# An Antibody Fv on a Phosphopantetheine-Binding Protein: A Case Study in Recognition

The target is a phosphopantetheine-binding protein from Pseudomonadota.

Target sequence: METLELLQEFIKRRVPNPPENVTLESKLEEVGVDSLTLLDLMFDMEDKFGVRMPDDLPRPETVGELIEIFEKLKPADAAIPNE

Starting design, VH and VL, each numbered sequentially along its own chain: VH: EVQLQQSGPELVQPGASVKISCKTSGYTLTRHPYHWVKQSHGKSLEWIGGINHGGRRSSYKQSFKDKATLTVDKSSSTAYMELNSLTSEDSAVYYCATHTLLYWGQGTLVTVSA VL: DILLTQSPAILSVSPGERVSFSCRASQSVSDDLHWFQQRINGSPRLLIEYASEPASGIPSRFSGSGSGTDFTLTINSVESEDIADYYCQQTETLPVTFGSGTKLEIK

Structure prediction before any mutation:
């Protein structure tokens, strides 16, 4: 279960008229992820993986940057729960 | 078909606290963060903050950090907001909402009177 | 915080007329501007999201336009059930902020 796939599903469910092709290079604003949507996404990631993000992380600009932040925070050996 | 049911109106004294509930229904597999919004009489809507479904992380508008506390009871799918040290300025209708503020509860009137 | 200024405060029109609501942001919000309707004793109801996308179930007489700092909500032919307050909301920058509202009255 890949973090990119989770993000793609989140965008599909939350954003009206989502882009057909969301890649690591896609900019978050261009795929419809505004600040409120990003907050909810970060809330979901913290729930799913039991992690806590620092309050002052720089805002990511691309899908790839968001995934890098998440991958650094999730436990290396933890079992990945189903959604 | 997401529905949010809030607790009923509250009449409270200054200095007291109140805890408002928001129970979600109509969905089972997709869990969304909760948000809270204040609407004072004759004034616009004001975002208070949000909390994730698991209740482990909240984010507040700065002006509400010392006023509101958000919690969640996962087993009942119920979010809570506690308002402390109430004054007449806290008299308002309070809404819960989910899904990036798409779905809203019916509102809870809080009246702070002497 | 991003200030949203709605004008006018009150619109008074007859049934069947076209009406437009203005919302101006203090800085660009791109297209991250949404419109809500609130009837007397009701909760907010999403009408238009991302400036121009109608929410599910919204009558076709409602439309939205604009980007950046200037946004418009339009009702092509006002009906009596449209009596309500209308609010714009931006989600580009936290905290989420709302406009002061425009009250629609039907003569």
């Amino acid at each position: 279960m890949e973090t990119l796939e989770l993000l793609q599903e989140f965008i599909k469910r939350r954003v009206p008229n989502p882009p057909e092709n969301v890649t690591l290079e896609s900019k978050l604003e261009e795929v419809g992820v505004d600040s409120l949507t990003l907050l909810d996404l970060m809330f979901d990631m913290e729930d799913k993986f039991g992690v806590r993000m620092p309050d002052d992380l720089p805002r990511p600009e691309t899908v790839g940057e968001l995934i890098e932040i998440f991958e650094k925070l999730k436990p290396a050996d933890a079992a990945i729960p189903n959604e | 078909e997401v529905q949010l049911q809030q607790s009923g109106p509250e009449l409270v004294q200054p200095g007291a606290s109140v805890k408002i509930s928001c129970k979600t229904s109509g969905y089972t597999l997709t869990r969304h963060p909760y948000h809270w919004v204040k609407q004072s009489h004759g004034k616009s809507l004001e975002w208070i903050g949000g909390i994730n479904h698991g209740g482990r992380r909240s984010s507040y508008k700065q002006s509400f950090k010392d006023k509101a506390t958000l919690t969640v009871d996962k087993s009942s799918s119920t979010a809570y907001m506690e308002l402390n040290s109430l004054t007449s300025e806290d008299s308002a209708v309070y809404y819960c909402a989910t899904h990036t503020l798409l779905y809203w509860g019916q509102g809870t009137l809080v009246t702070v009177s002497a | 915080d991003i200030l949203l200024t709605q004008s006018p405060a009150i619109l008074s029109v007859s049934p069947g007329e076209r009406v437009s609501f203005s919302c101006r942001a203090s800085q660009s919000v791109s297209d991250d501007l949404h419109w809500f309707q609130q009837r007397i004793n009701g909760s907010p109801r999403l009408l238009i999201e991302y400036a121009s996308e109608p929410a599910s179930g919204i009558p076709s007489r409602f439309s939205g336009s604009g980007s950046g700092t200037d946004f418009t909500l339009t009702i092509n032919s006002v009906e009596s059930e449209d009596i309500a307050d209308y609010y714009c909301q931006q989600t580009e920058t936290l905290p989420v902020t709302f406009g002061s509202g425009t009250k629609l009255e039907i003569k």

Every structure and every binding outcome described here is computed, and none has been measured.

## 1. VL Asp32Phe

The first substitution, VL Asp32Phe in CDR-L1, is predicted to bind more tightly than the starting design. VL Asp32 lies against target Asp34 and close to target Glu29, so an acid faces two acids. Phe32 instead packs on target Glu29, Gly32 and Asp34. Removing a like-charge clash while adding nonpolar surface probably accounts for the gain. Phe32 is carried forward in the new parent.

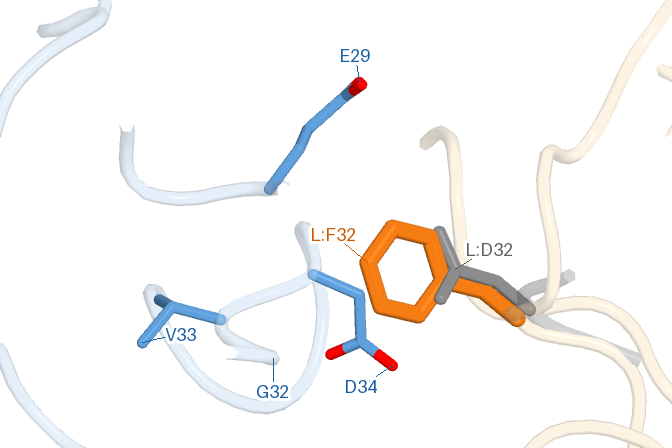
VL Asp32Phe (old side chain gray, new orange) near target Glu29, Gly32, Val33 and Asp34 (blue). Here and below, any dashes link polar atoms that lie close in one sampled model; the text counts only contacts that most of the models share.

## 2. VH Arg31Tyr

VH Arg31Tyr, in CDR-H1, leaves predicted affinity essentially unchanged. The arginine only grazes target Asp44, and so does the tyrosine. A side chain at the margin of the interface likely has little to lose or gain, even when its charge disappears. The parent stands, with Arg31 in place.

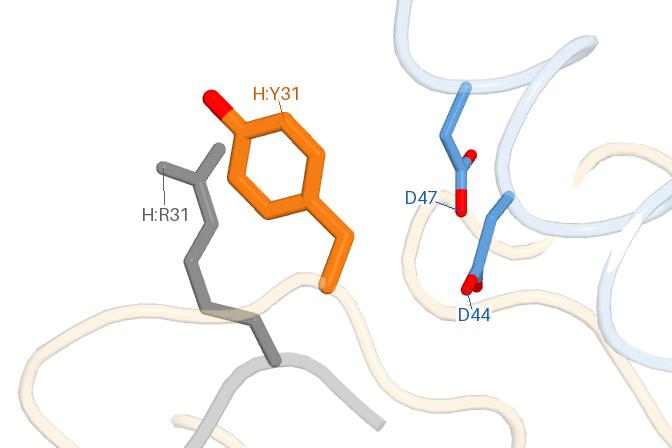
VH Arg31Tyr near target Asp44 and Asp47.

## 3. VH Ser59Gly with VL Glu53Tyr, Thr93Ile and Leu94Phe

This step combines VH Ser59Gly (CDR-H2) with VL Glu53Tyr (CDR-L2), Thr93Ile and Leu94Phe (both CDR-L3). The group underperforms the parent in silico. VH Ser59 packs on target Leu39, whereas Gly59 merely brushes Phe43. VL Tyr53 keeps the hydrogen bond to target Asn17 and adds packing there, Ile93 remains peripheral near Ser35, and Phe94 still packs on Ser35 and Leu39. The lost Leu39 contact may contribute, but the four changes cannot be separated. The parent is retained.

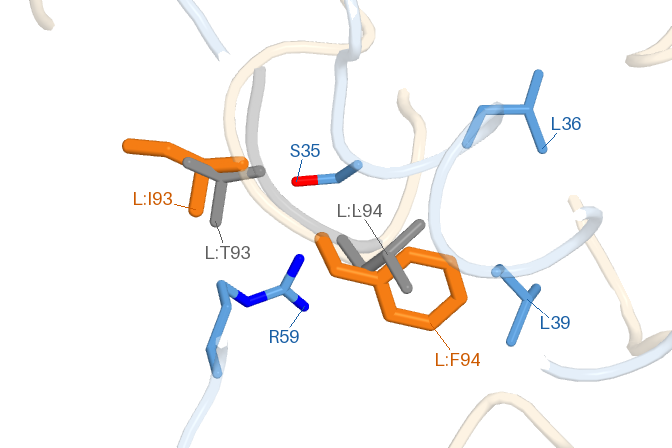
VL Leu94Phe and Thr93Ile near target Ser35, Leu36, Leu39 and Arg59.

## 4. VH Pro33Glu, Arg57Lys and Thr100Asp with VL Glu92Asn

Four substitutions enter together: VH Pro33Glu (CDR-H1), Arg57Lys (CDR-H2) and Thr100Asp (CDR-H3), and VL Glu92Asn (CDR-L3). Computed binding goes down by a large margin. VH Glu33 gains a salt bridge with target Arg14 but sits near Asp40, another acid. Lys57 keeps the salt bridge with target Asp55 but loses the one with Glu46 and the hydrogen bond to the backbone of Met53. Asp100 gives up the packing on Leu36 and Asp40 and the backbone hydrogen bond to Asp40, while VL Asn92 retains its backbone bond to Ser35. New acids beside an acidic surface are a plausible part of the trouble, though no single change can be blamed. The parent does not move.

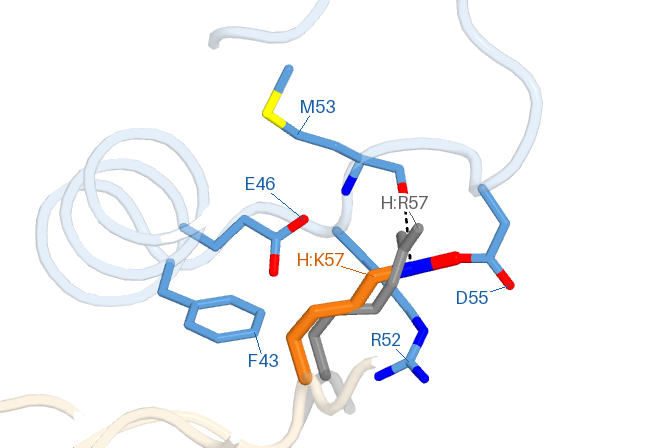
VH Arg57Lys near target Phe43, Glu46, Arg52, Met53 and Asp55.

## 5. VL Phe32Leu

Replacing the parent's CDR-L1 phenylalanine, VL Phe32Leu weakens predicted binding. Leu32 still packs on target Glu29 and Asp34 but no longer on Gly32. Elsewhere, VH Thr100 loses its backbone hydrogen bond to target Asp40, and VL Glu53 its packing on Pro16. Leucine is nonpolar too, so the broader aromatic ring may be what matters. Phe32 stays.

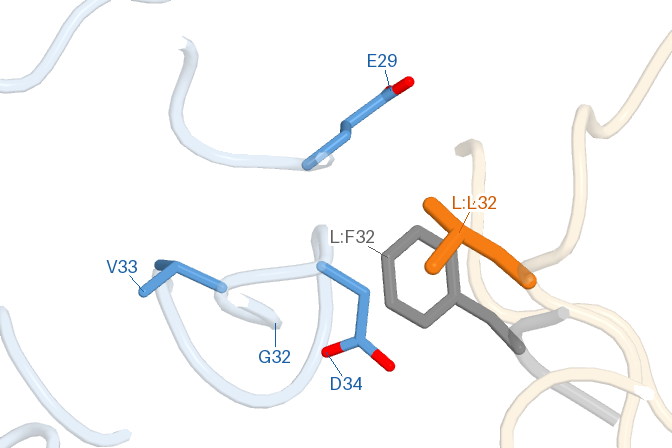
VL Phe32Leu near target Glu29, Gly32, Val33 and Asp34.

## 6. VH Arg56Tyr and Leu101Met with VL Phe32Tyr and Tyr50Phe

Here VH Arg56Tyr (CDR-H2) and Leu101Met (CDR-H3) join VL Phe32Tyr (CDR-L1) and Tyr50Phe (CDR-L2). The predicted effect is negative. VL Tyr32 gains hydrogen bonds to the backbone of target Glu29 and Gly32, but its packing on Glu29 goes. VL Phe50 packs on Arg14 and Pro16, yet without a hydroxyl it cannot keep the parent's hydrogen bond to the backbone of Gly32. VH Tyr56 shifts from Gly50 to Glu46 and Asp47, and Met101 still packs on Leu36. The missing hydroxyl at VL 50 could be one cost among several. The parent is unchanged.

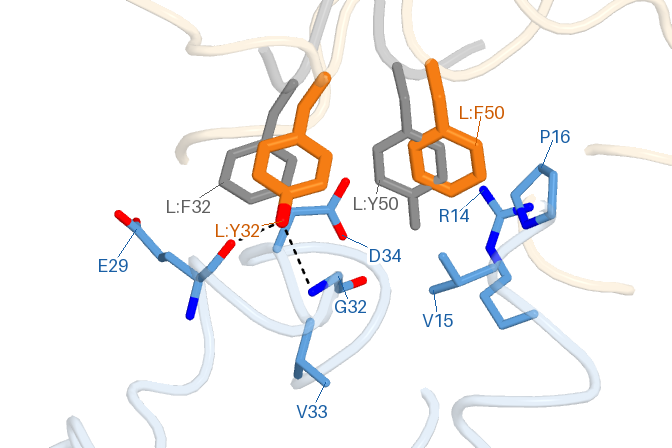
VL Phe32Tyr and Tyr50Phe near target Arg14, Val15, Pro16, Glu29, Gly32, Val33 and Asp34.

## 7. VH Asn52Ser, Gly54Ser and Thr100Gly with VL Glu53Gln

VH Asn52Ser and Gly54Ser (both CDR-H2), VH Thr100Gly (CDR-H3) and VL Glu53Gln (CDR-L2) together outperform the parent in silico. VH Ser52 keeps packing on target Phe43 but gives up Asn52's contacts with Asp47. Ser54 retains the backbone hydrogen bond to Asp47 and adds one from its side chain. Gly100 sheds the side-chain contacts with Arg14, Leu36 and Asp40, though its backbone still bonds to Asp40. VL Gln53 preserves the hydrogen bond to Asn17. The new serine hydroxyl at VH 54 suits an acidic partner, but the gain belongs to the set. All four are carried forward.

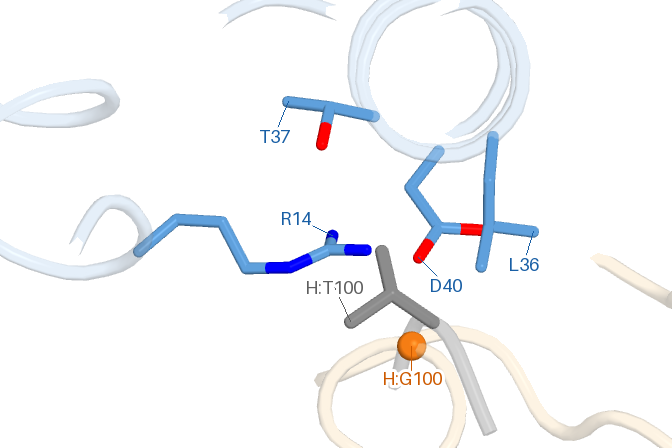
VH Thr100Gly near target Arg14, Leu36, Thr37 and Asp40.

## 8. VH Pro33Lys and Gly50Ala with VL Thr93Ile and Val96Ile

With VH Pro33Lys (CDR-H1), VH Gly50Ala (CDR-H2), VL Thr93Ile and VL Val96Ile (both CDR-L3), predicted affinity falls. VH Lys33 forms salt bridges with target Asp40 and Asp44, and Ala50 packs on Phe43. VL Ile93 stays marginal, and Ile96 still packs on Leu36. Against these gains, VH His35 loses its hydrogen bond to Asp40 and VH Trp47 its packing on Leu39. The added bulk in the VH may disturb those neighbors, so new salt bridges need not pay for themselves. The parent keeps its place.

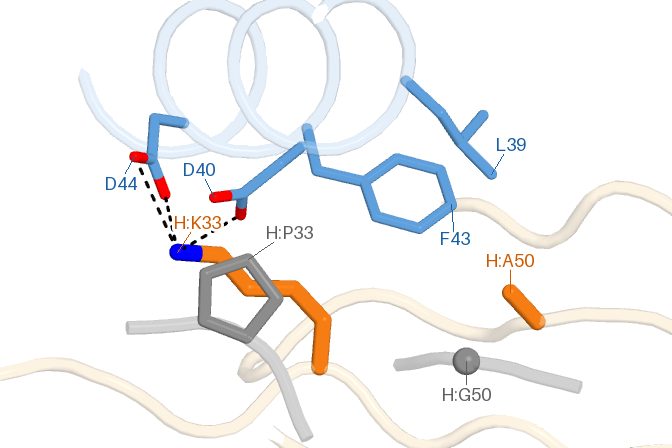
VH Pro33Lys and Gly50Ala near target Leu39, Asp40, Phe43 and Asp44.

## 9. VH Arg31Leu, Pro33His and Ser54Asn with VL Thr93Tyr

The next set is VH Arg31Leu and Pro33His (CDR-H1), VH Ser54Asn (CDR-H2) and VL Thr93Tyr (CDR-L3), and it is predicted to bind far more weakly. VH His33 keeps packing on target Asp40 and Phe43 and adds hydrogen bonds to Asp44 and the backbone of Asp40. Asn54 holds a side-chain bond to Asp47 but loses the backbone one. VH Leu31 has no lasting contact, VL Tyr93 only skims Ser35, and VH Arg57 drops its bond to the backbone of Met53. These modest losses do not fully explain so large a fall. The parent remains.

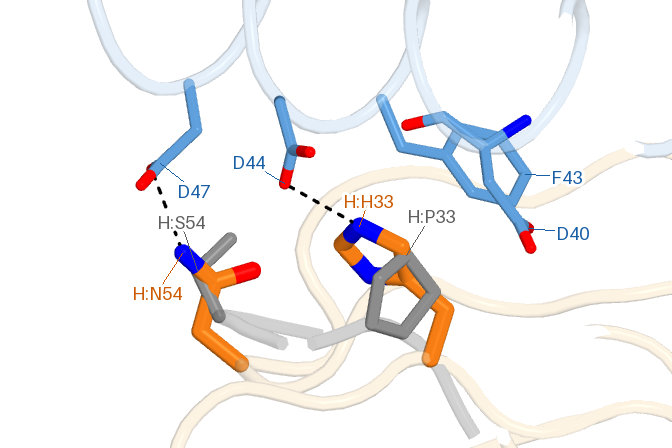
VH Pro33His and Ser54Asn near target Asp40, Phe43, Asp44 and Asp47.

## 10. VL Thr91Tyr

A single CDR-L3 substitution, VL Thr91Tyr, sharply lowers computed binding. Thr91 hydrogen-bonds to target Asp34, packs on Asp34 and Leu36, and pairs backbone to backbone with Ser35. Tyr91 keeps the backbone pairing and the Asp34 packing but loses the hydrogen bond and the Leu36 contact. The likeliest reason is size: a large ring replaces a small side chain in a close-fitting spot. Thr91 is kept.

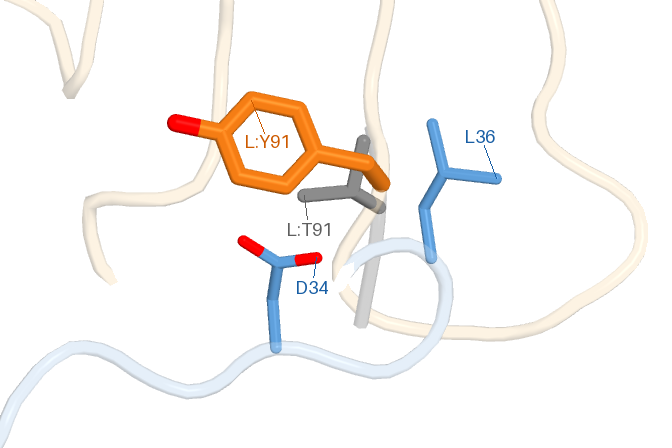
VL Thr91Tyr near target Asp34 and Leu36.

## 11. VL Thr93Tyr

Two positions along CDR-L3, VL Thr93Tyr makes no appreciable difference to predicted affinity. Threonine and tyrosine alike make only glancing contact with target Ser35. VL Ser30 loses a hydrogen bond to Glu29, without visible cost. Position 93 probably lies far enough out to accommodate the larger ring. The parent goes on as before.

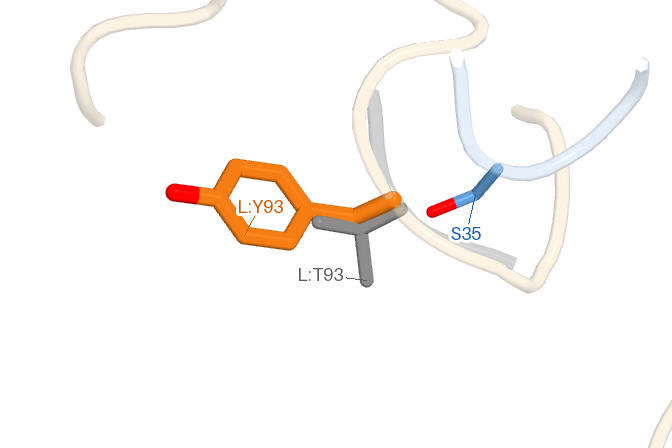
VL Thr93Tyr near target Ser35.

## 12. VH His53Asn, Arg56Gly and His99Trp with VL Tyr50Asn

Combining VH His53Asn and Arg56Gly (CDR-H2), VH His99Trp (CDR-H3) and VL Tyr50Asn (CDR-L2) yields roughly the parent's predicted affinity. VH Trp99 packs on target Arg13 and Arg14, where His99 had only brushed Arg14. In exchange, Gly56 gives up a salt bridge with Asp47, and VL Asn50 loses the packing on Pro16 and Gly32 and the bond to the backbone of Gly32. VH Asn53 is as peripheral as the histidine. Gains and losses may cancel, which leaves each one's weight unknown. None is carried forward.

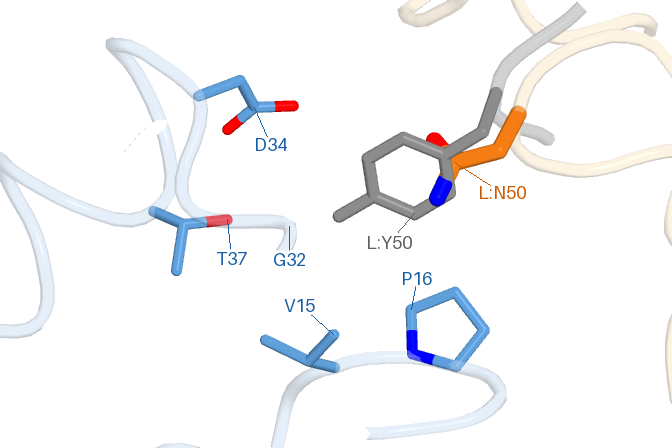
VL Tyr50Asn near target Val15, Pro16, Gly32, Asp34 and Thr37.

## 13. VH His99Phe

VH His99Phe, tested alone in CDR-H3, comes out level with the parent in silico. Phe99 packs on target Arg14, which His99 touches only lightly. An aromatic ring can rest against an arginine, but here the extra contact brings no predicted benefit, and the contacts do not show why. His99 remains.

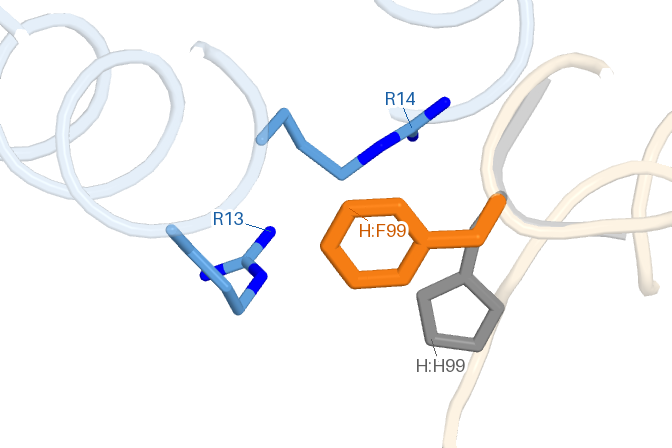
VH His99Phe near target Arg13 and Arg14.

## 14. VH His32Glu

With VH His32Glu in CDR-H1, predicted affinity rises. The direct contacts explain little: His32 only grazes target Arg13, and Glu32 has no steady contact at all. Neighboring VH His99 now packs on Arg14. An acid in the general vicinity of two arginines may be favorable through charge, but that is a tentative reading. Glu32 joins the parent.

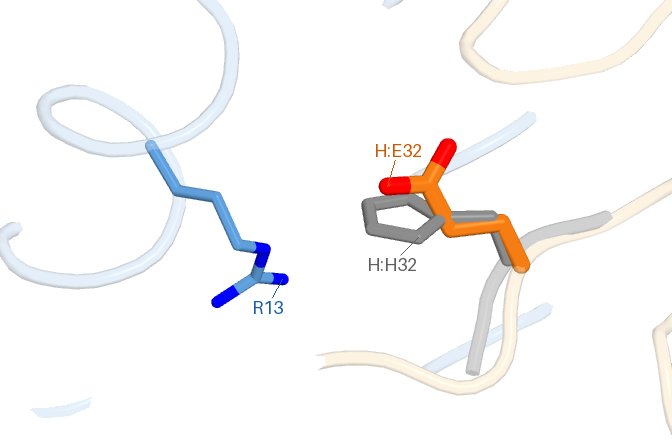
VH His32Glu near target Arg13.

## 15. VH Arg31Lys and Ser52Thr with VL Glu49Asp and Leu94Phe

VH Arg31Lys (CDR-H1), VH Ser52Thr (CDR-H2), VL Glu49Asp (framework) and VL Leu94Phe (CDR-L3) are jointly predicted to bind more weakly. VH Thr52 adds packing on target Asp47, and VL Phe94 adds packing on Leu36. The shorter VL Asp49 barely reaches Pro16, VL Val96 loses Leu36, and VH Lys31 finds no steady partner. Phe94 may crowd Val96 off Leu36, though the set does not isolate this. The parent is untouched.

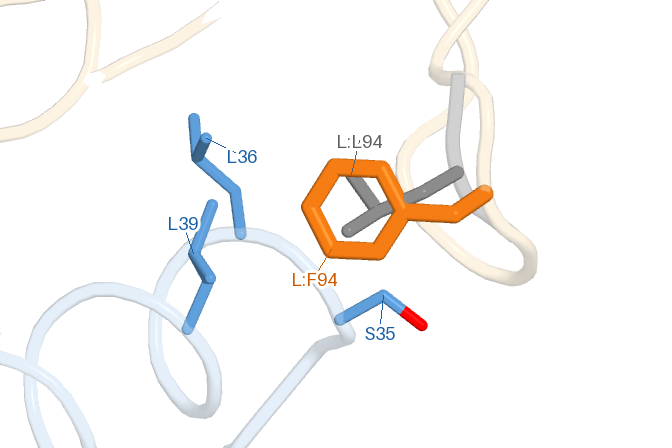
VL Leu94Phe near target Ser35, Leu36 and Leu39.

## 16. VH Ser59Val

VH Ser59Val, in CDR-H2, has no clear predicted effect. Val59 keeps Ser59's packing on target Leu39 and extends it to Phe43. Nonpolar surface suits both partners, yet the added contact does not register, perhaps because it is small. Ser59 stays in the parent.

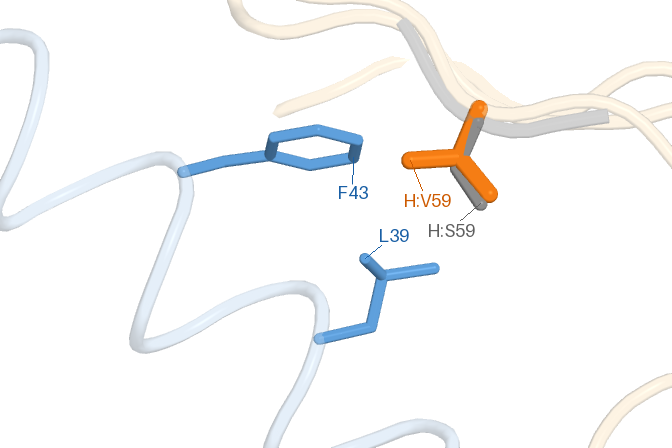
VH Ser59Val near target Leu39 and Phe43.

## 17. VH His35Met

Computed binding drops steeply with VH His35Met in CDR-H1. His35 hydrogen-bonds to target Asp40; Met35 loses that bond and packs on Leu36 instead. Methionine's nonpolar side chain is a poor substitute for a polar partner to a buried or crowded acid, which probably explains the loss. His35 is retained.

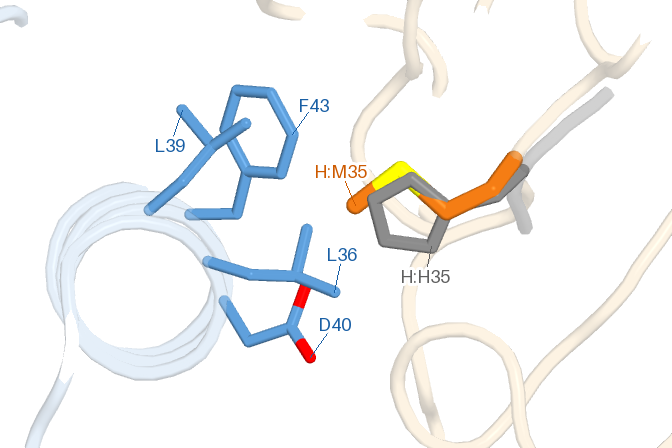
VH His35Met near target Leu36, Leu39, Asp40 and Phe43.

## 18. VH Ser52Leu and Ser59Asn with VL Tyr50Arg and Leu94Phe

VH Ser52Leu and Ser59Asn (both CDR-H2), VL Tyr50Arg (CDR-L2) and VL Leu94Phe (CDR-L3) as a group fall far below the parent in predicted affinity. VH Leu52 packs on target Phe43 and Asp47, but Ser54 loses both hydrogen bonds to Asp47, and Gly100 its backbone bond to Asp40. VL Arg50 only skims Glu29, Val31 and Gly32, while VH Asn59 and VL Phe94 keep their packing. Bulky Leu52 may displace nearby Ser54, but the shares remain unresolved. The parent stands.

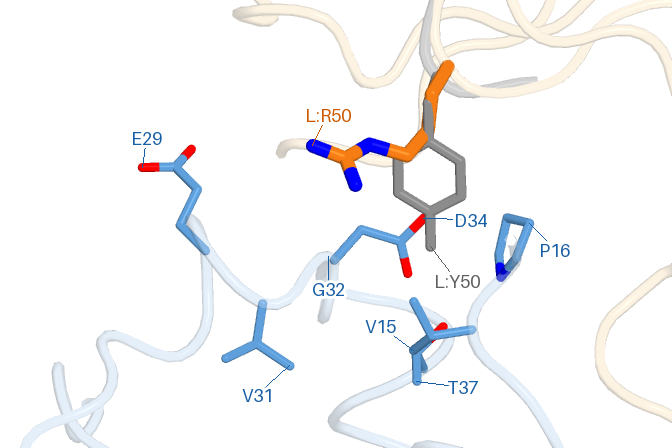
VL Tyr50Arg near target Val15, Pro16, Glu29, Val31, Gly32, Asp34 and Thr37.

## The final design

The overall best is the parent from step 14, predicted to bind far more tightly than the starting design. It carries VH His32Glu, Asn52Ser, Gly54Ser and Thr100Gly, and VL Asp32Phe and Glu53Gln.

Final design, VH and VL: VH: EVQLQQSGPELVQPGASVKISCKTSGYTLTREPYHWVKQSHGKSLEWIGGISHSGRRSSYKQSFKDKATLTVDKSSSTAYMELNSLTSEDSAVYYCATHGLLYWGQGTLVTVSA VL: DILLTQSPAILSVSPGERVSFSCRASQSVSDFLHWFQQRINGSPRLLIEYASQPASGIPSRFSGSGSGTDFTLTINSVESEDIADYYCQQTETLPVTFGSGTKLEIK

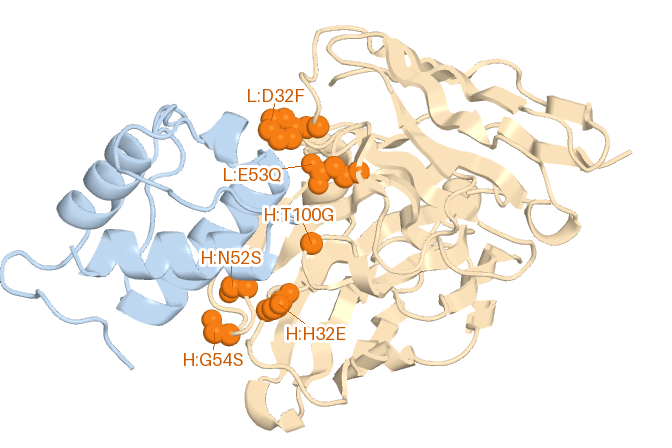
The whole final complex, target pale blue and binder pale orange, with side chains that differ from the start as orange spheres.

## What this target wants from a binder

The predictions favor an aromatic, uncharged side chain at VL 32, against target Glu29, Gly32 and Asp34: phenylalanine beats both aspartate and leucine. They favor a small, hydrogen-bonding threonine at VL 91, facing Asp34 and Leu36, and histidine at VH 35, bonded to Asp40. Tyrosine at the first and methionine at the second are each costly alone.

Other preferences are less certain because the edits came in groups. Small residues at VH 52, 54 and 100 belong to a favorable set, with Ser54 bonding to Asp47. VH Arg57, bridging Glu46 and Asp55, and VL Leu94, on Ser35 and Leu39, are best left alone: every set that changes them scores lower. The same holds for VH Pro33, whether the replacement is acidic, basic or histidine. VL Tyr50 tolerates asparagine within one neutral set, but sets with phenylalanine or arginine do worse.

VH 31, 59 and 99 and VL 93 each accept at least one larger or less polar residue without predicted gain, so they offer room for other needs. Glutamate at VH 32 is favored, for reasons the contacts leave open. Above all, the predictions advise against placing acids beside the target's acidic residues, and against trading a fitted polar contact for bulk.